The target is bis(5'-nucleosyl)-tetraphosphatase [asymmetrical], an enzyme that cleaves diadenosine tetraphosphate. Its binding site combines an exposed β-strand with neighbouring loops and a helix, and the binder is a 90-residue miniprotein. All structures and effects described here are computed, and none is measured.

Target sequence: MLEEVSAGVLVYREAETVKYLLLHYPAGHWDFPKGHVEEDESIEETALRELREETGIGEDEIDLKNGFKETIDYIYKKRGELSHKKVIYFLGKTEKKEVKISKEHQGYRWLPFQEAKQKVTFRNARKLLEKSKDFLEGENTKKT

Starting binder: QREREERERRRRRAQARVAKFLKKNGAKPKKVGSYTIFDFEYNGKILEISLDSDGDISIAPANPGDVPPSELIEVLYENGLFDDDDDYYR

Co-folded model of the target and the binder:
């Protein structure tokens, strides 16, 4: 069985509420920015590179939150091959409202928590949003 | 062209076998974009099984940090639900 590793970022910004960035992928699903780890890249370097490539948000425009790192595991069968895919997600804050999606994507949305949960296609993405909200609420309690 | 169409048919037949298995076990499909998605309960946990328009299949635990149970993968494989005739006939 092949092993594949990707990395991505749950991106949020603070407006009147916390809003999450969702991308509309070519296959019609809504998910977070992510992509495959390349040789000689760390997981964090991959997440930042993929974020820039897919959204135009640069490394100096995102603040990755220390202490948030979540993993999605799944089995994927494509063209007769089974792969165990692992996606490692960070959480990052941006002040950048404008997003320049790559041409392969169909669009993007900034959505508050409940709407983002309804929009993402897969259950694990909804759970990631819940974990991010819990993380951010816990962070605020500690900082008071 | 014709060979590509035959490979696509074989992959769709594999998806149909998986869908039939899931329905017999009480799962109901939901359409989202190009996906047909099932919730399948295994040992008290929800697995999300996705079939896409390209004939691909994914099995994803709903909870981050969980891994797909190897026993379920083996059962699906042993029953021909994951067979890809393209690999067999290459």
């Amino acid at each position: 069985m092949l092993e594949e590793v990707s990395a991505g970022v749950l991106v949020y910004r603070e407006a009147e509420t916390v809003k999450y960035l969702l991308l509309h992928y070519p296959a019609g699903h809504w998910d977070f920015p992510k992509g495959h780890v390349e040789e000689d890249e760390s997981i964090e370097e991959t997440a930042l590179r993929e974020l820039r490539e897919e959204t135009g948000i640069g490394e100096d425009e995102i603040d990755l939150k220390n202490g948030f790192k979540e993993t999605i595991d799944y089995i994927y069968k494509k063209r007769g091959e089974l792969s165990h895919k692992k996606v490692i997600y960070f959480l990052g804050k941006t002040e950048k409202k404008e997003v320049k999606i790559s041409k392969e994507h169909q669009g993007y949305r900034w959505l508050p928590f409940q709407e983002a949960k309804q929009k993402v296609t897969f259950r694990n993405a909804r759970k990631l949003l819940e974990k991010s909200k819990d993380f951010l609420e816990g962070e605020n309690t500690k900082k008071t | 062209q014709r060979e590509r169409e035959e490979r696509e048919r074989r992959r769709r037949r594999a998806q149909a076998r998986v869908a039939k298995f899931l329905k017999k076990n009480g799962a109901k499909p939901k359409k989202v974009g190009s996906y047909t998605i099932f919730d399948f309960e295994y040992n008290g946990k929800i697995l999300e099984i996705s079939l896409d328009s390209d004939g691909d299949i994914s099995i994803a635990p709903a909870n981050p940090g969980d891994v797909p149970p190897s026993e379920l993968i083996e059962v699906l494989y042993e029953n021909g639900l994951f067979d890809d005739d393209d690999d067999y006939y290459r």

In the starting model, binder Ile57 and Ile59 form backbone hydrogen bonds with Lys77 and Ile75 of the target strand, while the binder's sheet faces target His29, Thr121, Phe122 and Arg123. Each candidate is compared with the baseline, the best design up to that point.

## Candidate 1: position 60

Computed against the baseline, p.Ala60Ser is flat for binding. Binder Ala60, in the fourth strand, rests against target Tyr74, whereas serine only grazes Tyr74 and Asn124. The added hydroxyl finds no steady partner on the target, and alanine stays.

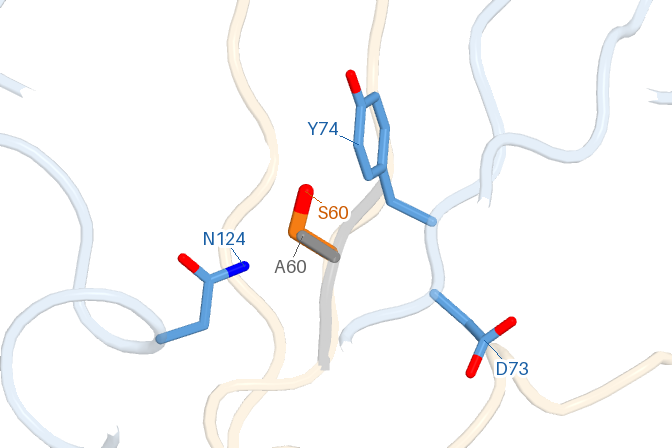
The p.Ala60Ser replacement, old side chain gray and new orange, with target Asp73, Tyr74 and Asn124 in blue. In every panel, a dashed line is a polar contact in that particular model; only those that persist from model to model count as bonds in the text.

## Candidate 2: position 76

Taken on its own, p.Leu76Met appears to favor binding in the model. Neither side chain at this position in the binder's second helix keeps contact with the target, although binder Ile46 now meets target Arg123. Flexible methionine may adjust the binder's internal packing, but the contacts do not settle the cause. Met76 joins the baseline.

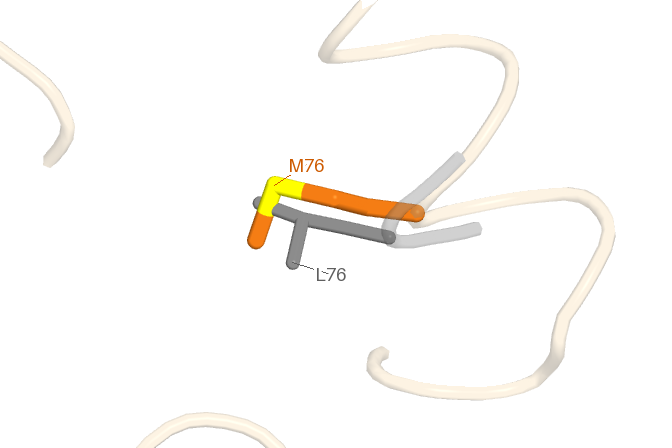
The p.Leu76Met replacement, with no target residue near enough to draw.

## Candidate 3: position 43

In comparison to the baseline, the binder carrying p.Asn43Glu shows no change in predicted affinity. This binder loop position makes no lasting target contact before or after, so the new charge presumably has nothing to engage. Asn43 is retained.

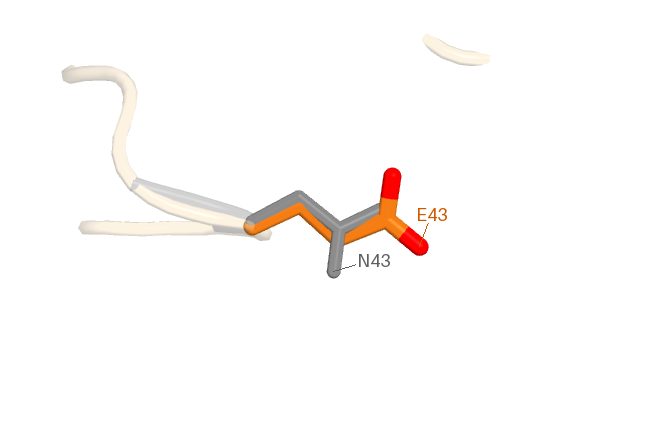
The p.Asn43Glu replacement, with no target residue in range.

## Candidate 4: positions 48 and 82

The binder with p.Glu48Gln/p.Phe82Leu is predicted to match the baseline. In the binder's third strand, glutamine preserves glutamate's contacts with target Phe122 and Arg123, including the hydrogen bond to the Arg123 backbone, which evidently needs no charge. The new loop leucine loses target Leu82 but touches target Lys77 and bonds to it through the backbone. Binder Tyr35 loses its hydrogen bond to target His29. Neither replacement is kept.

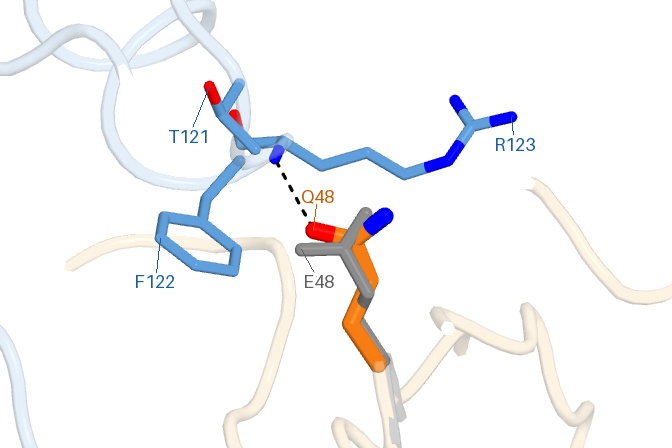
The p.Glu48Gln replacement beside target Thr121, Phe122 and Arg123.

## Candidate 5: position 58

The replacement p.Ser58Ala is computed to be binding-neutral. From the binder's fourth strand, both residues only brush target Tyr74, Ile75 and Tyr76, so the hydroxyl seems dispensable. Ser58 remains.

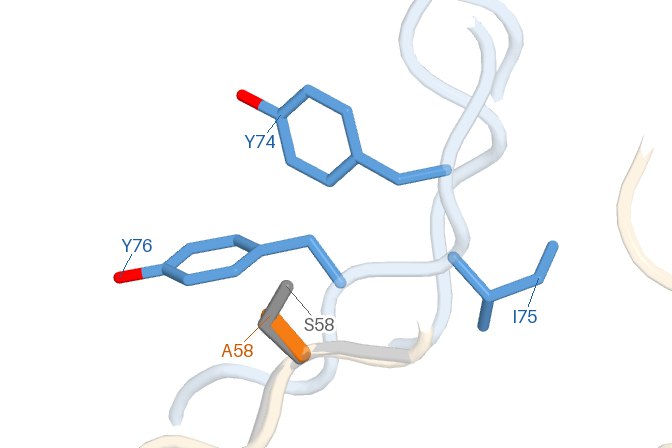
The p.Ser58Ala replacement beside target Tyr74, Ile75 and Tyr76.

## Candidate 6: positions 60 and 82

In the presence of p.Ala60Thr/p.Phe82Tyr, predicted binding appears greatly diminished. Binder Thr60 still meets target Tyr74, and binder Tyr82 still meets target Lys77 and Leu82. However, the hydrogen bonds from binder Tyr35 and Asp56 to target His29 and Tyr76 disappear. Branched threonine may crowd the paired strands, but this candidate cannot separate the two replacements. Both are discarded.

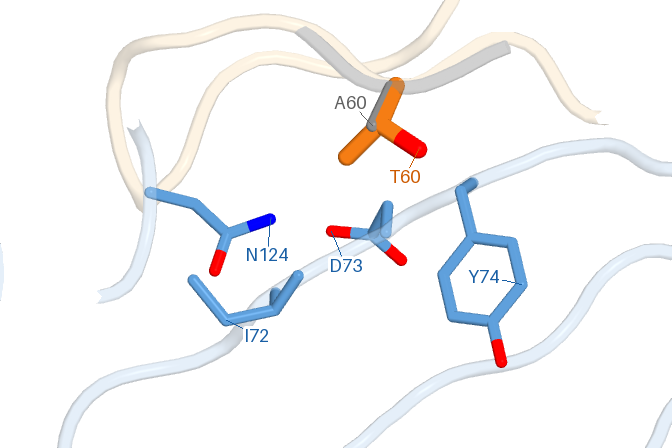
The p.Ala60Thr replacement beside target Ile72, Asp73, Tyr74 and Asn124.

## Candidate 7: position 37

Modelled against the baseline, p.Ile37Leu is flat for binding. Either isomer offers target Phe122 a nonpolar surface from the binder's second strand, and the branching seems to matter little. The baseline is unchanged.

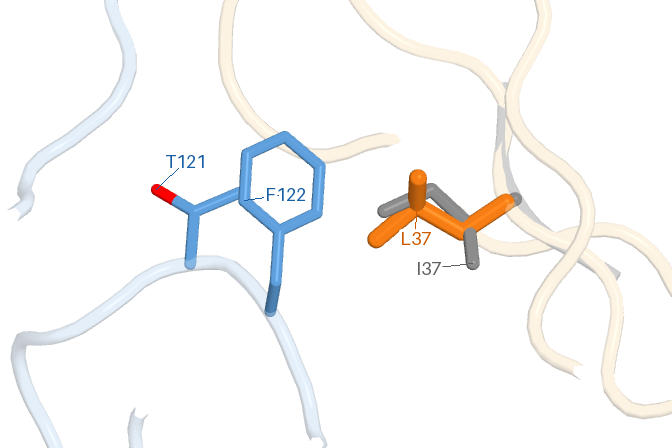
The p.Ile37Leu replacement beside target Thr121 and Phe122.

## Candidate 8: positions 35 and 82

Taken together, p.Tyr35Ser/p.Phe82Leu appears to disfavor binding in the model. Binder Tyr35, in the second strand, lies against target His29 and Phe122 and hydrogen-bonds to His29, but serine reaches neither. Leucine at binder position 82 retains only target Leu82. Since that leucine was tolerated in candidate 4, losing the Tyr35 ring is the likelier cause, though it is not isolated. The pair is dropped.

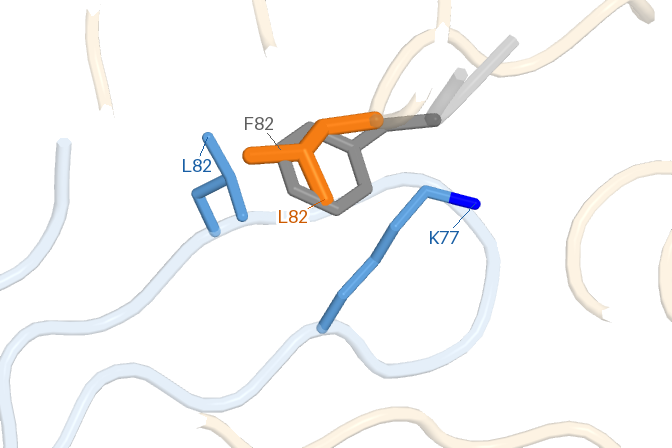
The p.Phe82Leu replacement beside target Lys77 and Leu82.

## Candidate 9: position 39

Relative to the baseline, the binder carrying p.Asp39Asn shows no change in expected affinity. The salt bridge from the binder's second strand to target Arg123 gives way to a glancing contact. Binder Asp84 gains contact with target Arg79, while binder Val32 leaves target Thr121. The salt bridge may contribute little, or these shifts may offset its loss. Asp39 stays.

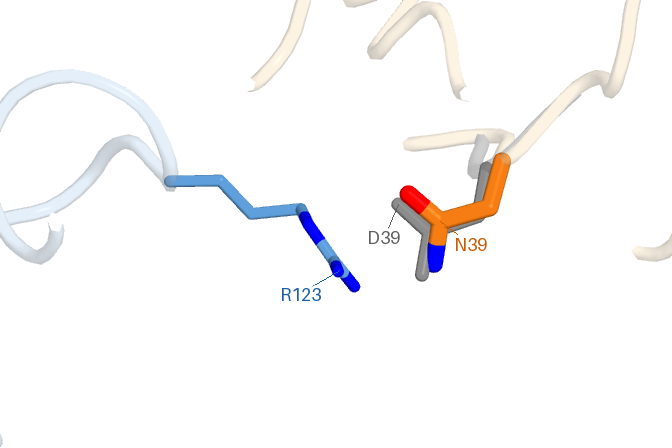
The p.Asp39Asn replacement beside target Arg123.

## Candidate 10: position 48

The binder with p.Glu48Met is predicted to underperform the baseline. Methionine touches target Phe122, Arg123 and now Asn124, but gives up the hydrogen bond to the Arg123 backbone. Glutamine kept that bond, which suggests that a polar tip matters more here than extra nonpolar contact. Methionine is not adopted.

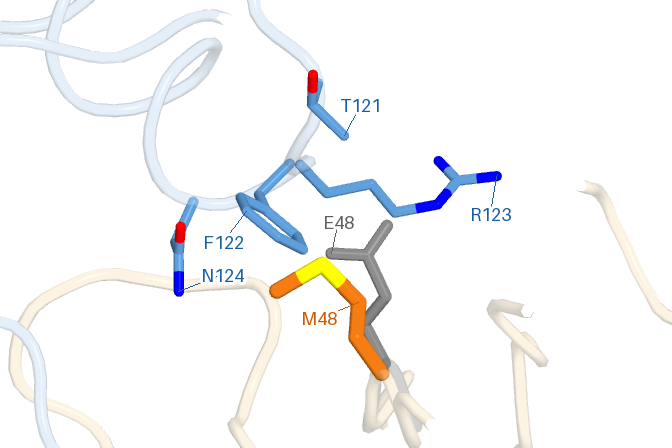
The p.Glu48Met replacement beside target Thr121, Phe122, Arg123 and Asn124.

## Candidate 11: position 82

The replacement p.Phe82Tyr is binding-neutral in the prediction. Tyrosine keeps target Lys77 but loses target Leu82, and binder Ser58 and Ile59 gain contact with the target strand. The hydrogen bonds to target His29 and Tyr76 vanish as in candidate 6, so their loss alone cannot explain that result. Suspicion there falls on Thr60, alone or combined with Tyr82. Phe82 is retained.

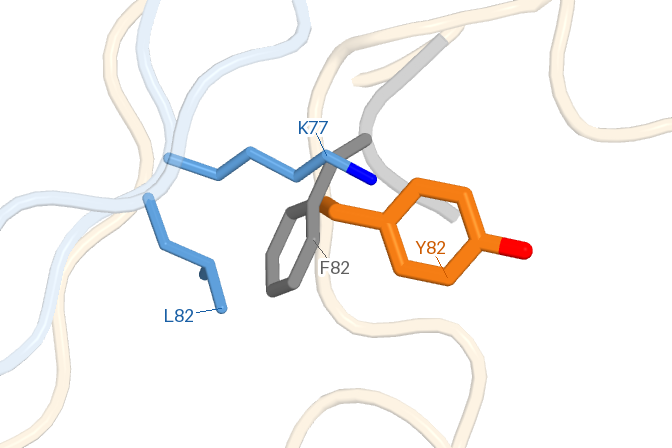
The p.Phe82Tyr replacement beside target Lys77 and Leu82.

## Candidate 12: positions 68 and 82

With p.Pro68Phe/p.Phe82Met present, modelled binding appears sharply diminished. Binder Pro68 fits against target Asp73, Tyr74 and Ile75. Phenylalanine rests only on Ile75, despite a new backbone hydrogen bond to Asp73, and binder Val67 loses its contact with Asp73. Met82 preserves the contacts of Phe82, although binder Asp84 loses its bond to target Gly80. Proline plausibly holds its loop in shape, but neither replacement is tested alone, and neither is kept.

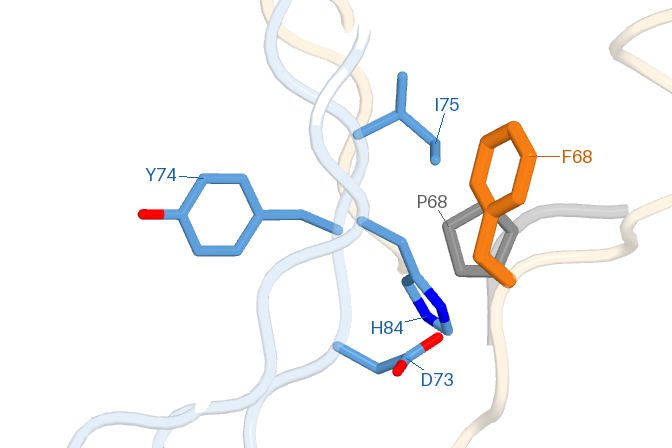
The p.Pro68Phe replacement beside target Asp73, Tyr74, Ile75 and His84.

## Candidate 13: positions 37 and 48

Computed against the baseline, p.Ile37Thr/p.Glu48Gln is positive for binding. The smaller, polar Thr37 withdraws from target Phe122, while Gln48 keeps the contacts of glutamate and its bond to the target Arg123 backbone. Binder Tyr35 now reaches target Thr121, and binder Ser34 loses a hydrogen bond to target Ala27. The sheet may settle differently around Phe122, but the gain cannot be assigned to either replacement. Both join Met76 in the baseline.

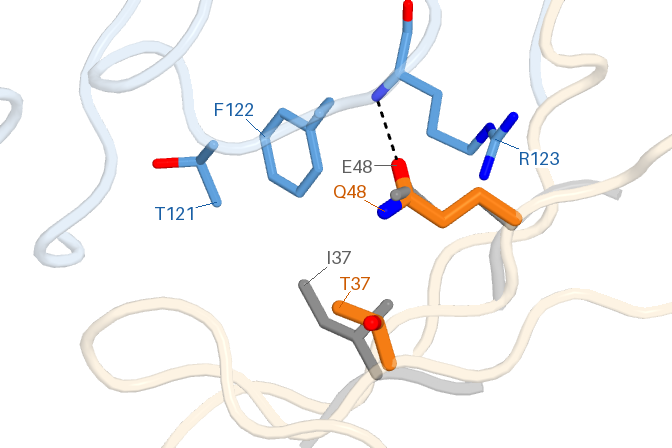
The p.Ile37Thr/p.Glu48Gln replacements beside target Thr121, Phe122 and Arg123.

## Candidate 14: positions 48 and 77

As a pair, p.Gln48Met/p.Tyr77Phe appears to disfavor binding strongly in the model. Methionine again touches target Phe122 and Arg123 without the hydrogen bond. In the binder's second helix, Phe77 rests on target Leu82, which tyrosine only skimmed. The missing bond echoes candidate 10, although Phe77 may add to the loss. Neither is carried forward.

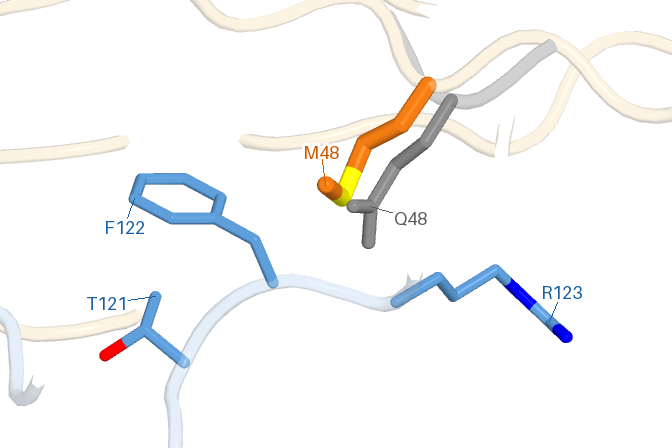
The p.Gln48Met replacement beside target Thr121, Phe122 and Arg123.

## Candidate 15: position 66

In comparison to the baseline, the binder carrying p.Asp66Leu shows a large loss of predicted affinity. Binder Asp66 only grazes target Asp73, and leucine makes no lasting contact. Further away, binder Asp56 loses target Tyr76, and binder Lys30 approaches the like-charged target Arg126. Aspartate often stabilizes turns, so leucine may distort this loop and shift the binder. Asp66 stays.

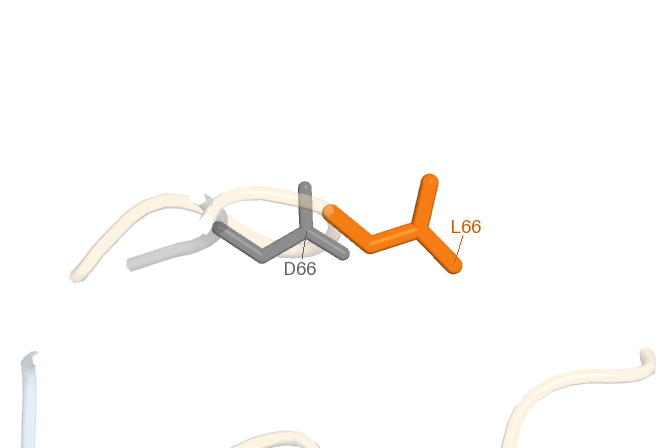
The p.Asp66Leu replacement, with no target residue near enough to draw.

## Candidate 16: position 56

The binder with p.Asp56Asn is expected to match the baseline. In the binder's fourth strand, both residues hydrogen-bond to target Tyr76 and lie against Tyr76 and Lys78. The charge seems unnecessary despite the nearby lysine. Asp56 is retained.

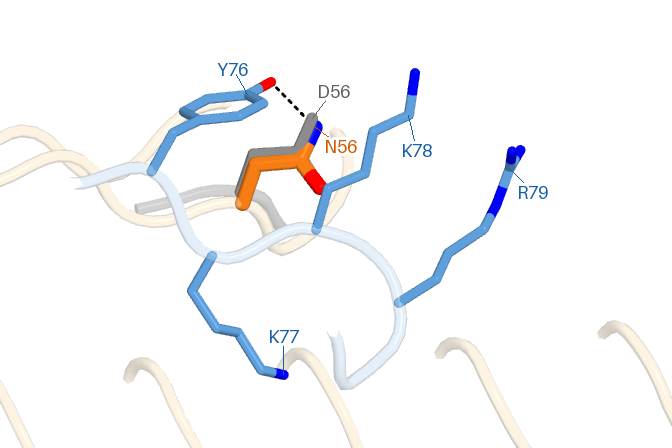
The p.Asp56Asn replacement beside target Tyr76, Lys77, Lys78 and Arg79.

## Candidate 17: position 50

The replacement p.Ser50Phe is a large predicted loss for binding. Binder Ser50, in the third strand, only brushes target Phe122, whereas phenylalanine makes full contact. Aromatic pairs are often favorable, but this ring may be too bulky for a space already bordered by binder Tyr35 and Gln48. Serine remains.

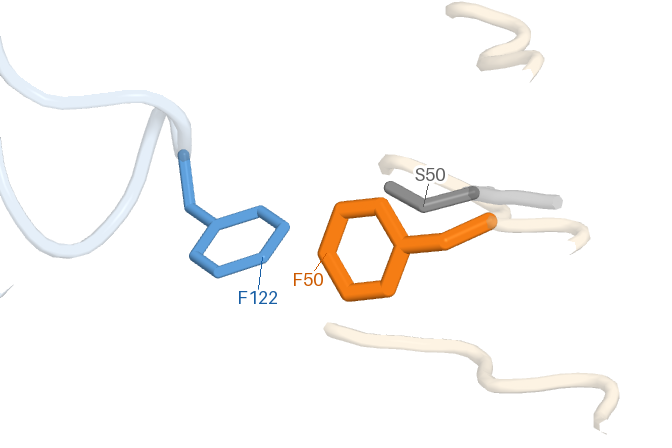
The p.Ser50Phe replacement beside target Phe122.

## Candidate 18: positions 35 and 73

In the presence of p.Tyr35Leu/p.Ile73Val, computed binding appears diminished. Binder Leu35 still touches target His29 and Phe122 but loses Thr121 and the hydrogen bond to His29. The shorter Val73, in the binder's second helix, still meets target Ile75. As in candidate 8, the result suggests a role for the Tyr35 ring without isolating it. Both replacements are discarded.

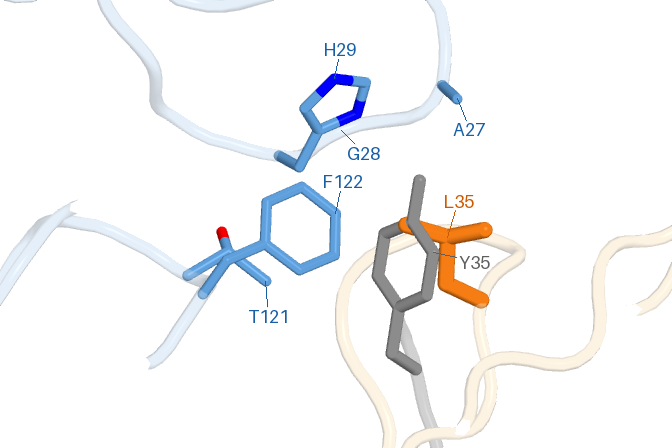
The p.Tyr35Leu replacement beside target His29, Thr121 and Phe122.

## The resulting design

The best design overall is candidate 13, carrying p.Ile37Thr/p.Glu48Gln/p.Leu76Met. It is predicted to bind better than the starting binder, with a confidently modelled interface.

Final binder: QREREERERRRRRAQARVAKFLKKNGAKPKKVGSYTTFDFEYNGKILQISLDSDGDISIAPANPGDVPPSELIEVMYENGLFDDDDDYYR

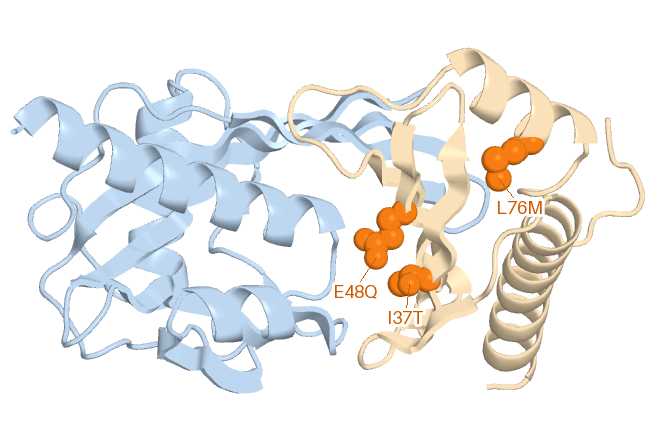
The final complex, target pale blue and binder pale orange, with side chains that differ from the start as orange spheres.

## What the predictions favor

Along the target strand, the predictions favor backbone pairing from binder Ile57, Ile59 and Gly65 to target Lys77, Ile75 and Thr71. Binder Pro64 rests against target Ile72, Lys127, Leu128 and Lys131, and binder Pro68 and Ile73 cover target Ile75. Binder positions 58 and 60 accept alanine or serine, position 56 accepts aspartate or asparagine, and position 82 tolerates tyrosine as well as phenylalanine.

Around target Phe122 and Arg123, they favor tyrosine at binder position 35, a small residue at 50, and a polar, hydrogen-bonding side chain at 48, with Gln48 and Thr37 succeeding as a pair. The salt bridge from binder Asp39 appears optional. Away from direct contact, Met76 is favored.

The replacements to avoid are methionine at binder position 48, phenylalanine at 50 and leucine at 66. Threonine at 60, phenylalanine at 68 and removal of Tyr35 are also suspect, on evidence from paired replacements only. At this site, added hydrophobic contact is a poor guide to predicted binding.